The target is a proprotein convertase P-domain-containing protein from Pseudonocardiaceae, possibly a single domain of it. Its site consists mostly of loops, with a few strand and helix residues.

Target sequence: MFENLNNVTIPDAGAAVYSNVTVTGIAGNAPSTLKVGVDIKHTYSGDLVIDLVAPDGSTYRLKNSSGSSTPNVVTTYTVNASSEVANGTWRLKVQDVYSQDTGYVDAWRLTF

The binder is an antibody Fv, numbered sequentially along each chain.

Starting design: VH: QVQLVQSGAEVKKPGSSVKVSCKASGYTFDNDAISWVRQAPGQGLEYLGIIVPEIDLANYNEKFKGRVTITADKSTSTAYMELSSLRSEDTAVYYCARNKPEDDDSYALIDVWGQGTMVTVSS VL: DVVMTQSPLSLPVTLGQPASISCRSSQSLLRGGGKNKLYWFQQRPGQSPRRLIYEVSNRASGVPDRFSGSGSGTDFTLKISRVEAEDVGVYYCMQYLSSLATFGQGTKLEIK

The predicted pose of the binder on its target:
């Protein structure tokens, strides 16, 4: 398990933000069942678009924007990242694509 | 049963502050947001803001920017709304209401209302 | 701010007759997943408001089936198929495109 516990502010209707996790000591590629745990605090979760960015820059969509007004995104995604080298810097990319609501990335983690 | 019980009526002078409490029961307070809405005598509903008690994160109507503070105390399952620099036009009934998440189609937004708290601002 | 405009503001109705209330928003209430974030509330004389309809057409628990909602985008309607004495009160539409809602002015329904 590799994680980042530092808060990253999500600007209201602004540019995407990134939170990094550096992975070391894993032989070969990421699994087809890579677990991406997120804990994002926000007043309107439907505003958020969330991607996982692999070390080579490949992007995996975790969450599209939606009409959900539920606060926060606290969940674990499963991603087939088997084409990706495991070691390196992975990034969680989060963007608030609607105005008036605010939040932050509280924590996120990768489990191989 | 879900219930929101508010503090009693208040009479205030212009320029002072008021703090209205809203005690929740019958559900897990932390799980749902609390909205605050006011209604001037004979007038419609006006939204003040919302708090997510689990994370102590509030959002405010810009009209009241700098005058309204919404807080929550998870240990007592109580939300608070404080309005400062009171004016006569702030005379209203102030309501709290539970803002239930709508992850599935069986839940409605703002589903339970408190009984209201009359705040009178008189010069 | 999203401006919500109701008409009529006063609606005298004969018992047993239908009633119709219009709500128009200054911008589309459509979010992702086909969700129109439009809600209706009823406030009987001397009472707190209560929820009536969520997301345009879904009746809240305990709301009689004589109440129905329709519309999309910017134009929405609440209908009462047969007005009963207990329906006297003020009806509000509300938008929830963000965690900062706005209400229509209200429509006062009275028995003539």
């Amino acid at each position: 398990m590799f994680e980042n516990l530092n808060n990253v502010t999500i600007p209201d209707a602004g540019a995407a933000v990134y939170s990094n996790v550096t992975v070391t000591g894993i032989a070969g590629n990421a699994p087809s069942t890579l677990k991406v745990g997120v804990d994002i605090k926000h007043t309107y979760s439907g505003d958020l678009v969330i991607d996982l960015v692999a070390p080579d820059g490949s992007t995996y969509r975790l969450k599209n924007s939606s009409g959900s007004s539920t606060p926060n995104v606290v969940t674990t995604y499963t991603v087939n990242a088997s084409s990706e080298v495991a070691n390196g810097t992975w990034r969680l990319k989060v963007q608030d694509v609607y105005s008036q609501d605010t939040g932050y990335v509280d924590a996120w983690r990768l489990t191989f | 049963q879900v219930q929101l019980v508010q503090s009693g009526a208040e009479v205030k002078k212009p320029g002072s502050s008021v703090k209205v409490s809203c005690k929740a029961s019958g559900y897990t307070f932390d799980n749902d947001a609390i909205s605050w809405v006011r209604q001037a005598p004979g007038q419609g509903l006006e939204y003040l803001g919302i708090i997510v008690p689990e994370i102590d994160l509030a959002n405010y109507n810009e009209k009241f920017k700098g005058r309204v503070t919404i807080t929550a105390d998870k240990s007592t399952s109580t939300a608070y709304m404080e309005l400062s620099s009171l004016r006569s036009e702030d005379t209203a009934v102030y309501y709290c209401a539970r803002n239930k998440p709508e992850d599935d189609d069986s839940y409605a937004l703002i589903d339970v209302w408190g009984q209201g708290t009359m705040v009178t601002v008189s010069s | 701010d999203v401006v919500m405009t109701q008409s009529p503001l006063s609606l005298p109705v004969t018992l047993g007759q239908p009633a119709s209330i219009s709500c128009r928003s200054s911008q589309s209430l459509l979010r992702g997943g086909g969700k129109n974030k439009l809600y209706w509330f009823q406030q009987r004389p001397g009472q707190s408001p209560r929820r009536l309809i969520y997301e345009v057409s879904n009746r809240a628990s305990g709301v009689p089936d004589r109440f129905s909602g329709s519309g999309s985008g910017t134009d929405f309607t609440l209908k009462i198929s047969r007005v009963e004495a207990e329906d006297v009160g003020v009806y509000y539409c509300m938008q929830y495109l963000s965690s900062l809602a706005t209400f229509g002015q209200g429509t006062k329904l009275e028995i003539k």

Initially, the binder's CDR-H2 lies against target Lys41, His42, Thr43 and Pro71. CDR-L1 reaches target Asp47 and Gly67, while CDR-L3 meets target Tyr44, Gln100 and Asp101. All structures and outcomes here come from computational prediction, and none is measured. Each trial is compared with the incumbent, the best design so far.

## Trial 1: CDR-H2

Up, down, or flat: binding after heavy L57I + heavy N59F?

Result: Predicted binding is sharply down. In the incumbent, heavy Leu57 rests against target His42 and Thr43, and heavy Asn59 hydrogen-bonds to the backbone of target Gln100. A phenylalanine side chain cannot make that bond, but the variant cannot be placed reliably, so its contacts are unknown.

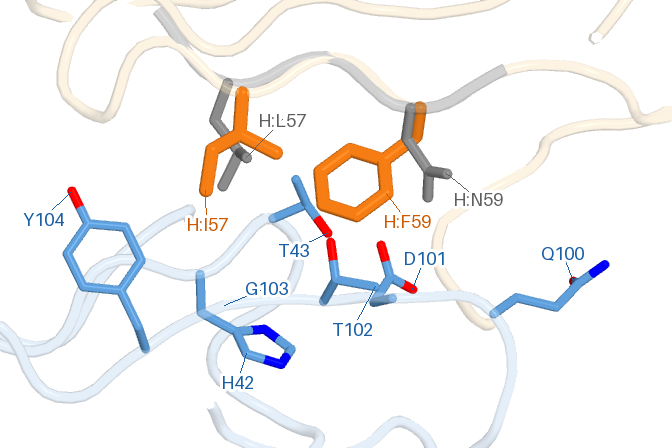
Heavy L57I + heavy N59F overlaid on the earlier pose, with old side chains gray, new ones orange, and target residues, including His42, Thr43 and Gln100, blue. In every panel, a dashed line is a polar contact in that particular model; the text goes by what most predictions agree on, which may be fewer bonds.

## Trial 2: Heavy position 52

How would you characterise the impact of heavy V52F on the bound state?

Result: The modelled bound state is stabilised, and this variant becomes the incumbent. Valine touches only target Pro71, whereas phenylalanine also reaches Thr43, suggesting that the ring fills the space better. Nearby, heavy Asn59 trades its bond to target Gln100 for bonds to Thr43 and Thr102.

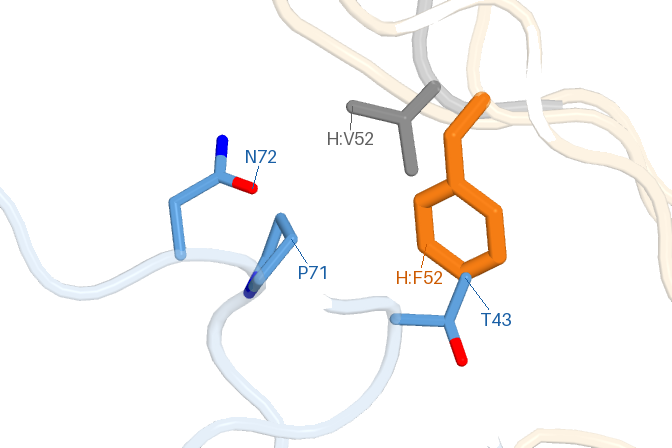
Heavy V52F beside target Thr43, Pro71 and Asn72.

## Trial 3: Two charges

Does heavy L57D + light Y96R cost us anything in binding?

Result: Yes, much predicted binding is lost. Heavy Asp57 exchanges leucine's packing against target Thr43 for a hydrogen bond to Thr102. Light Arg96 keeps a backbone bond to target Tyr44 but loses the ring's contacts with Tyr44 and Ser69. Lost packing or either new charge could be responsible.

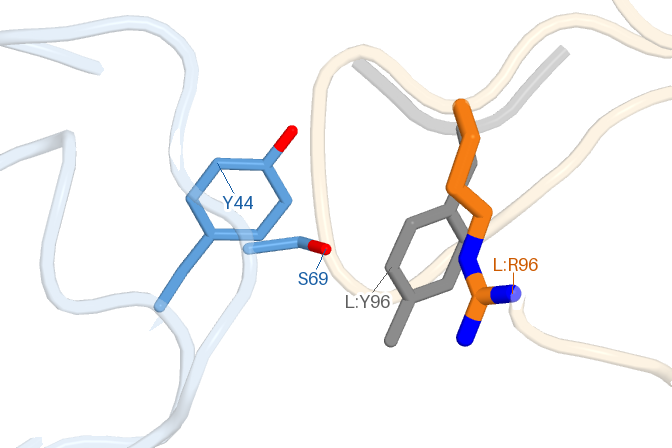
Light Y96R beside target Tyr44 and Ser69.

## Trial 4: A hydroxyl and a charge reversal

Briefly: heavy F52Y + heavy D103K and binding?

Result: The pair impairs predicted binding. Heavy Tyr52 retains the ring's packing and adds a hydrogen bond to the backbone of target Thr43, while heavy Asn59 reverts from target Thr43 and Thr102 to Gln100. Heavy position 103, in CDR-H3, only grazes the target before and after. An added bond evidently need not bring a net gain.

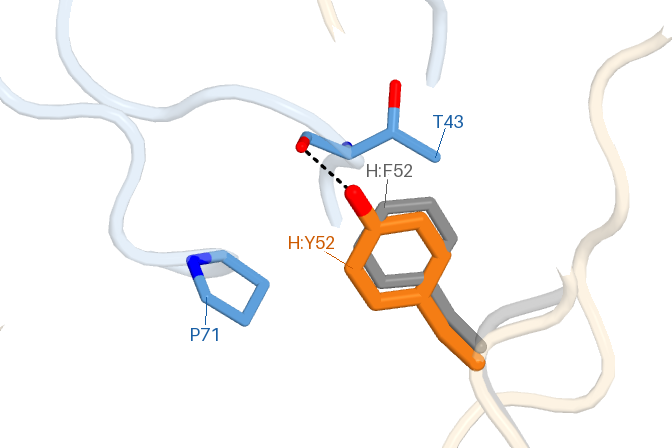
Heavy F52Y beside target Thr43 and Pro71.

## Trial 5: Heavy position 101

Does heavy P101K hurt binding?

Result: Yes, it is predicted to hurt. Both proline and lysine touch target Thr70 from CDR-H3, but heavy Asn59 again swaps target Thr43 and Thr102 for Gln100. A flexible, charged chain may suit this spot less well than a ring.

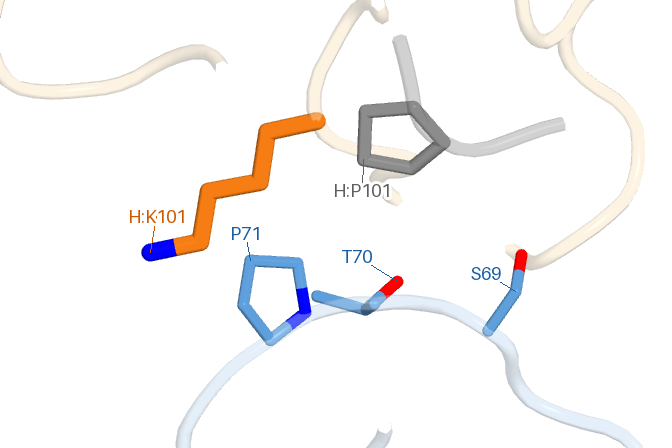
Heavy P101K beside target Ser69, Thr70 and Pro71.

## Trial 6: Conservative substitutions

With heavy F52Y + light R31K, does the binder become less sticky toward the target?

Result: Yes, it is expected to be less sticky. In CDR-L1, light Lys31 preserves the salt bridge to target Asp47 and the packing against Tyr44 and Tyr98. However, it lacks arginine's bonds to the target backbone at Gly46 and Ser66, probably because one amine cannot span as many partners as a guanidinium group. Heavy Tyr52 again bonds to target Thr43, and its share in the decline cannot be separated.

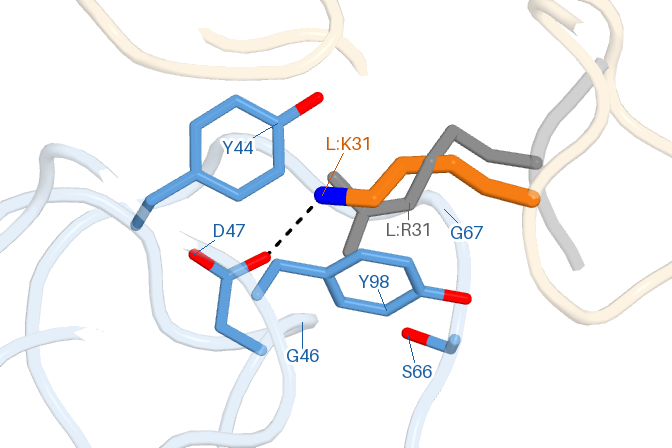
Light R31K among target Tyr44, Gly46, Asp47, Ser66 and Tyr98.

## Trial 7: Neighbours in CDR-L3

Up, down, or flat: binding after light L97M + light S98Y?

Result: Predicted binding is about flat, so the incumbent stays. Light Leu97 only brushes target Tyr44, whereas methionine settles against target Tyr98. The new light tyrosine lies against target Ser99 and Gln100 but gives up serine's hydrogen bond to Gln100. Light Arg31 also loses its bond to target Ser66, so added packing may offset lost polar contacts.

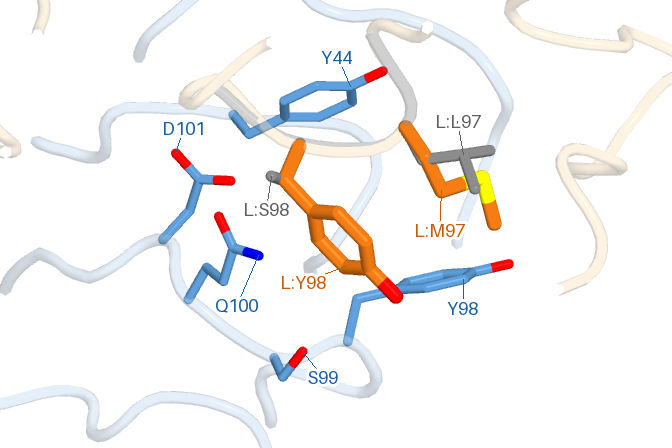
Light L97M + light S98Y near target Tyr44, Tyr98, Ser99 and Gln100.

## Trial 8: CDR-H3 and CDR-L3

What does heavy P101Y + light Y96E do to the bound state?

Result: The computed bound state is stabilised, and both substitutions join heavy V52F in the incumbent. Heavy Tyr101 covers target Ser69, Thr70 and Pro71, where proline meets only Thr70. Light Glu96 keeps the backbone bond to target Tyr44 while giving up packing against Tyr44 and Ser69. The broader heavy-chain contact is a plausible contributor, but neither substitution is tested alone.

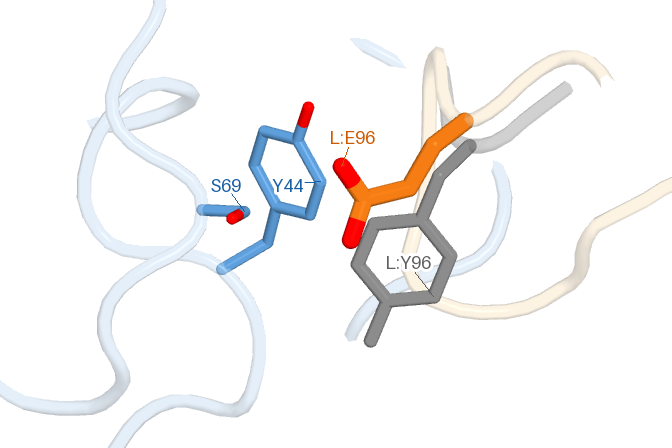
Light Y96E beside target Tyr44 and Ser69.

## Trial 9: Heavy position 110

Does heavy I110F cost us anything in binding?

Result: No real cost; predicted binding holds, and the incumbent is kept. Neither side chain at this CDR-H3 position makes a lasting contact with the target, which probably explains the indifference.

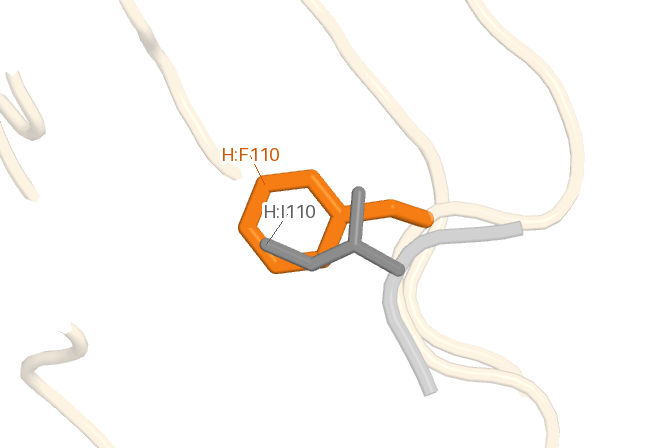
Heavy I110F, with no target residue near enough to draw.

## Trial 10: A pair in CDR-H3

Heavy D104E + heavy L109R and binding?

Result: Impaired, according to the prediction. Neither original residue engages the target steadily. Heavy Glu104 now skims target Ser68 and Thr70, and heavy Arg109 hydrogen-bonds to target Ser69, while light Lys35 loses contact with target Gly67. The new bond may not repay the cost of drawing a charge out of water.

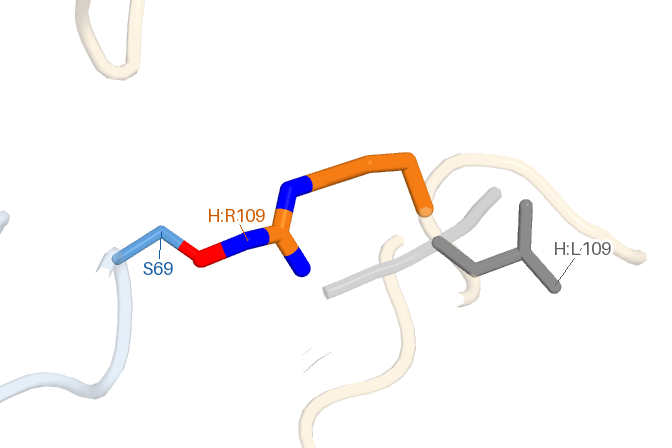
Heavy L109R beside target Ser69.

## Trial 11: CDR-H2 and CDR-L3

Does heavy L57Y + light E96L hurt binding?

Result: Yes, predicted binding suffers badly. Heavy Tyr57 keeps contact with target Thr43 and adds Thr102, while light Leu96 retains the backbone bond to target Tyr44. Surrounding contacts shift: some bonds form, but heavy Asn59 loses those it has in the incumbent with target Thr43 and Asp101, and light Leu100 leaves target Gln100. Crowding by the ring or removal of the carboxylate could explain the drop.

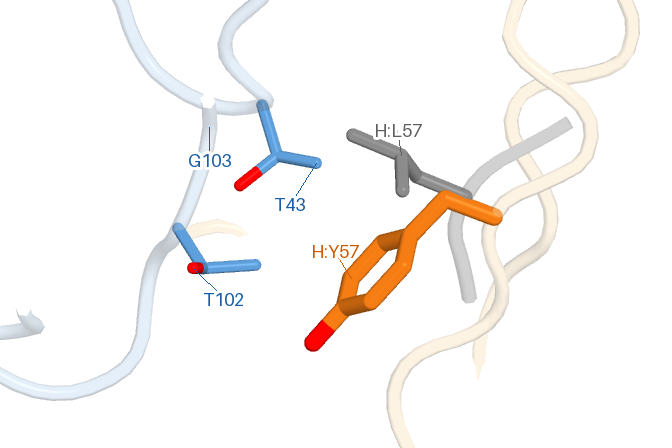
Heavy L57Y beside target Thr43, Thr102 and Gly103.

## Trial 12: Two polar positions

With heavy N59Q + light S99G, does the binder become less sticky?

Result: Yes, it is predicted to be far less sticky, and no dependable bound arrangement emerges. In the incumbent, heavy Asn59 bonds to target Thr43 and Asp101, and light Ser99 holds that same aspartate through both backbone and side chain. Lengthening the amide while removing the hydroxyl may break up this network.

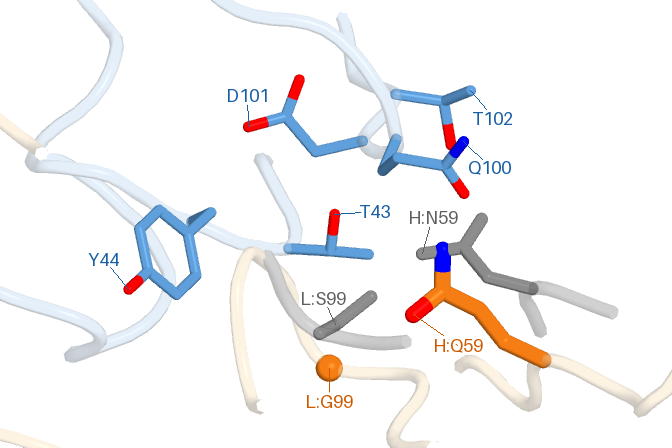
Heavy N59Q + light S99G near target Thr43, Gln100 and Asp101.

## Trial 13: Light position 96

Up, down, or flat: binding after light E96H?

Result: Computed binding is down. The backbone bond to target Tyr44 persists, and light Lys37 even gains packing against target Gly67, so the contacts do not explain the loss. A preference for negative charge is possible, and would fit the earlier trials at this position.

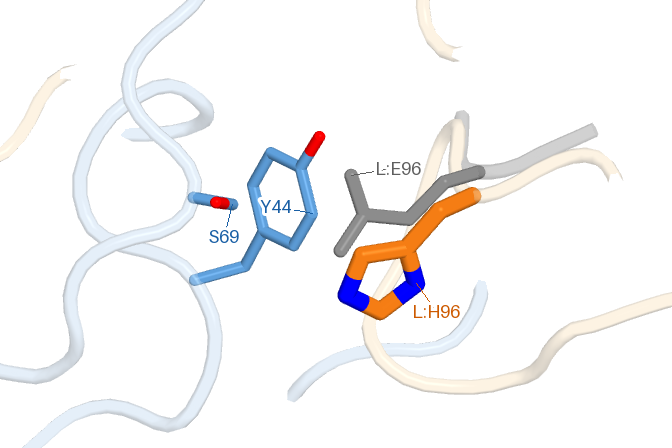
Light E96H beside target Tyr44 and Ser69.

## Trial 14: Light positions 97 and 98

How would you characterise the impact of light L97R + light S98I on the bound state?

Result: The modelled bound state is strongly destabilised. Light Arg97 gains a backbone bond to target Tyr44 and packing against target Tyr98, but light Ile98 touches target Gln100 without serine's hydrogen bond. Light Arg31 loses both bonds to the target backbone, and heavy Asn59 releases target Thr43. These wider losses may outweigh the local gains.

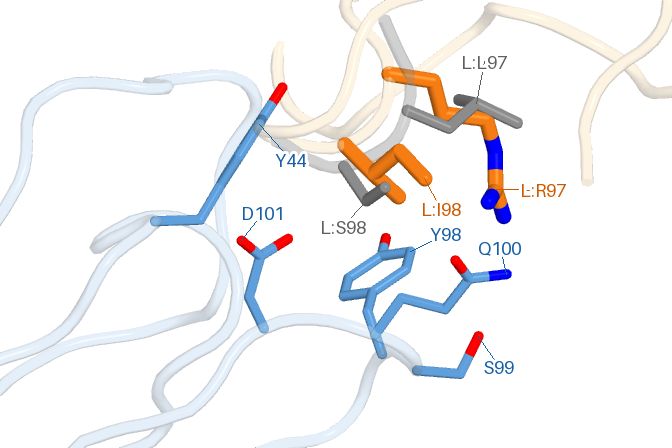
Light L97R + light S98I near target Tyr44, Tyr98 and Gln100.

## The resulting design

The best design comes from trial 8 and carries heavy V52F + heavy P101Y + light Y96E. Its predicted binding is far better than that of the starting design, with moderate confidence in the modelled interface.

Final sequence: VH: QVQLVQSGAEVKKPGSSVKVSCKASGYTFDNDAISWVRQAPGQGLEYLGIIFPEIDLANYNEKFKGRVTITADKSTSTAYMELSSLRSEDTAVYYCARNKYEDDDSYALIDVWGQGTMVTVSS VL: DVVMTQSPLSLPVTLGQPASISCRSSQSLLRGGGKNKLYWFQQRPGQSPRRLIYEVSNRASGVPDRFSGSGSGTDFTLKISRVEAEDVGVYYCMQELSSLATFGQGTKLEIK

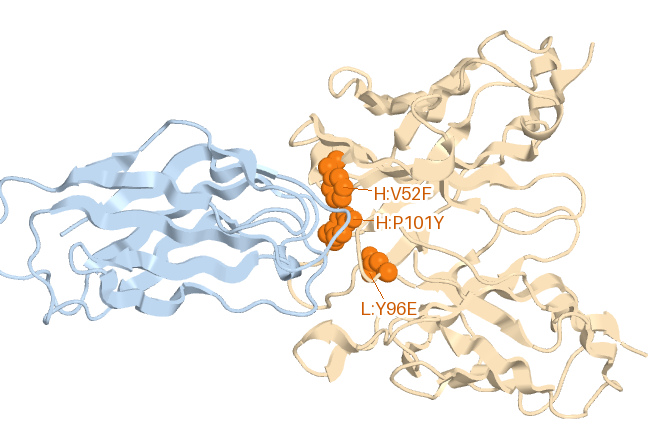
The whole complex, with the target pale blue, the binder pale orange, and heavy Phe52, heavy Tyr101 and light Glu96 as orange spheres.

## What does this target want?

The predictions favor aromatic rings around target Pro71. Heavy Phe52, which also reaches target Thr43, has the clearest support. Heavy Tyr101, lying along target Ser69 to Pro71, is favored together with light Glu96, and that glutamate is preferred to histidine in a direct comparison.

They also favor keeping the polar network: light Arg31 for target Asp47 and the nearby backbone, heavy Asn59 for target Thr43 and Asp101, and the small hydroxyls of light Ser98 and Ser99 for target Gln100 and Asp101. Heavy Leu57 supplies aliphatic packing against target Thr43. All three variants replacing it fare far worse, although the evidence for it and for the polar network comes from paired substitutions.

The predictions disfavor lysine at heavy position 101, both combinations containing heavy Tyr52, and every tested variant that introduces lysine or arginine at a new position. Extra contacts appear most useful when they leave the central hydrogen bonds in place.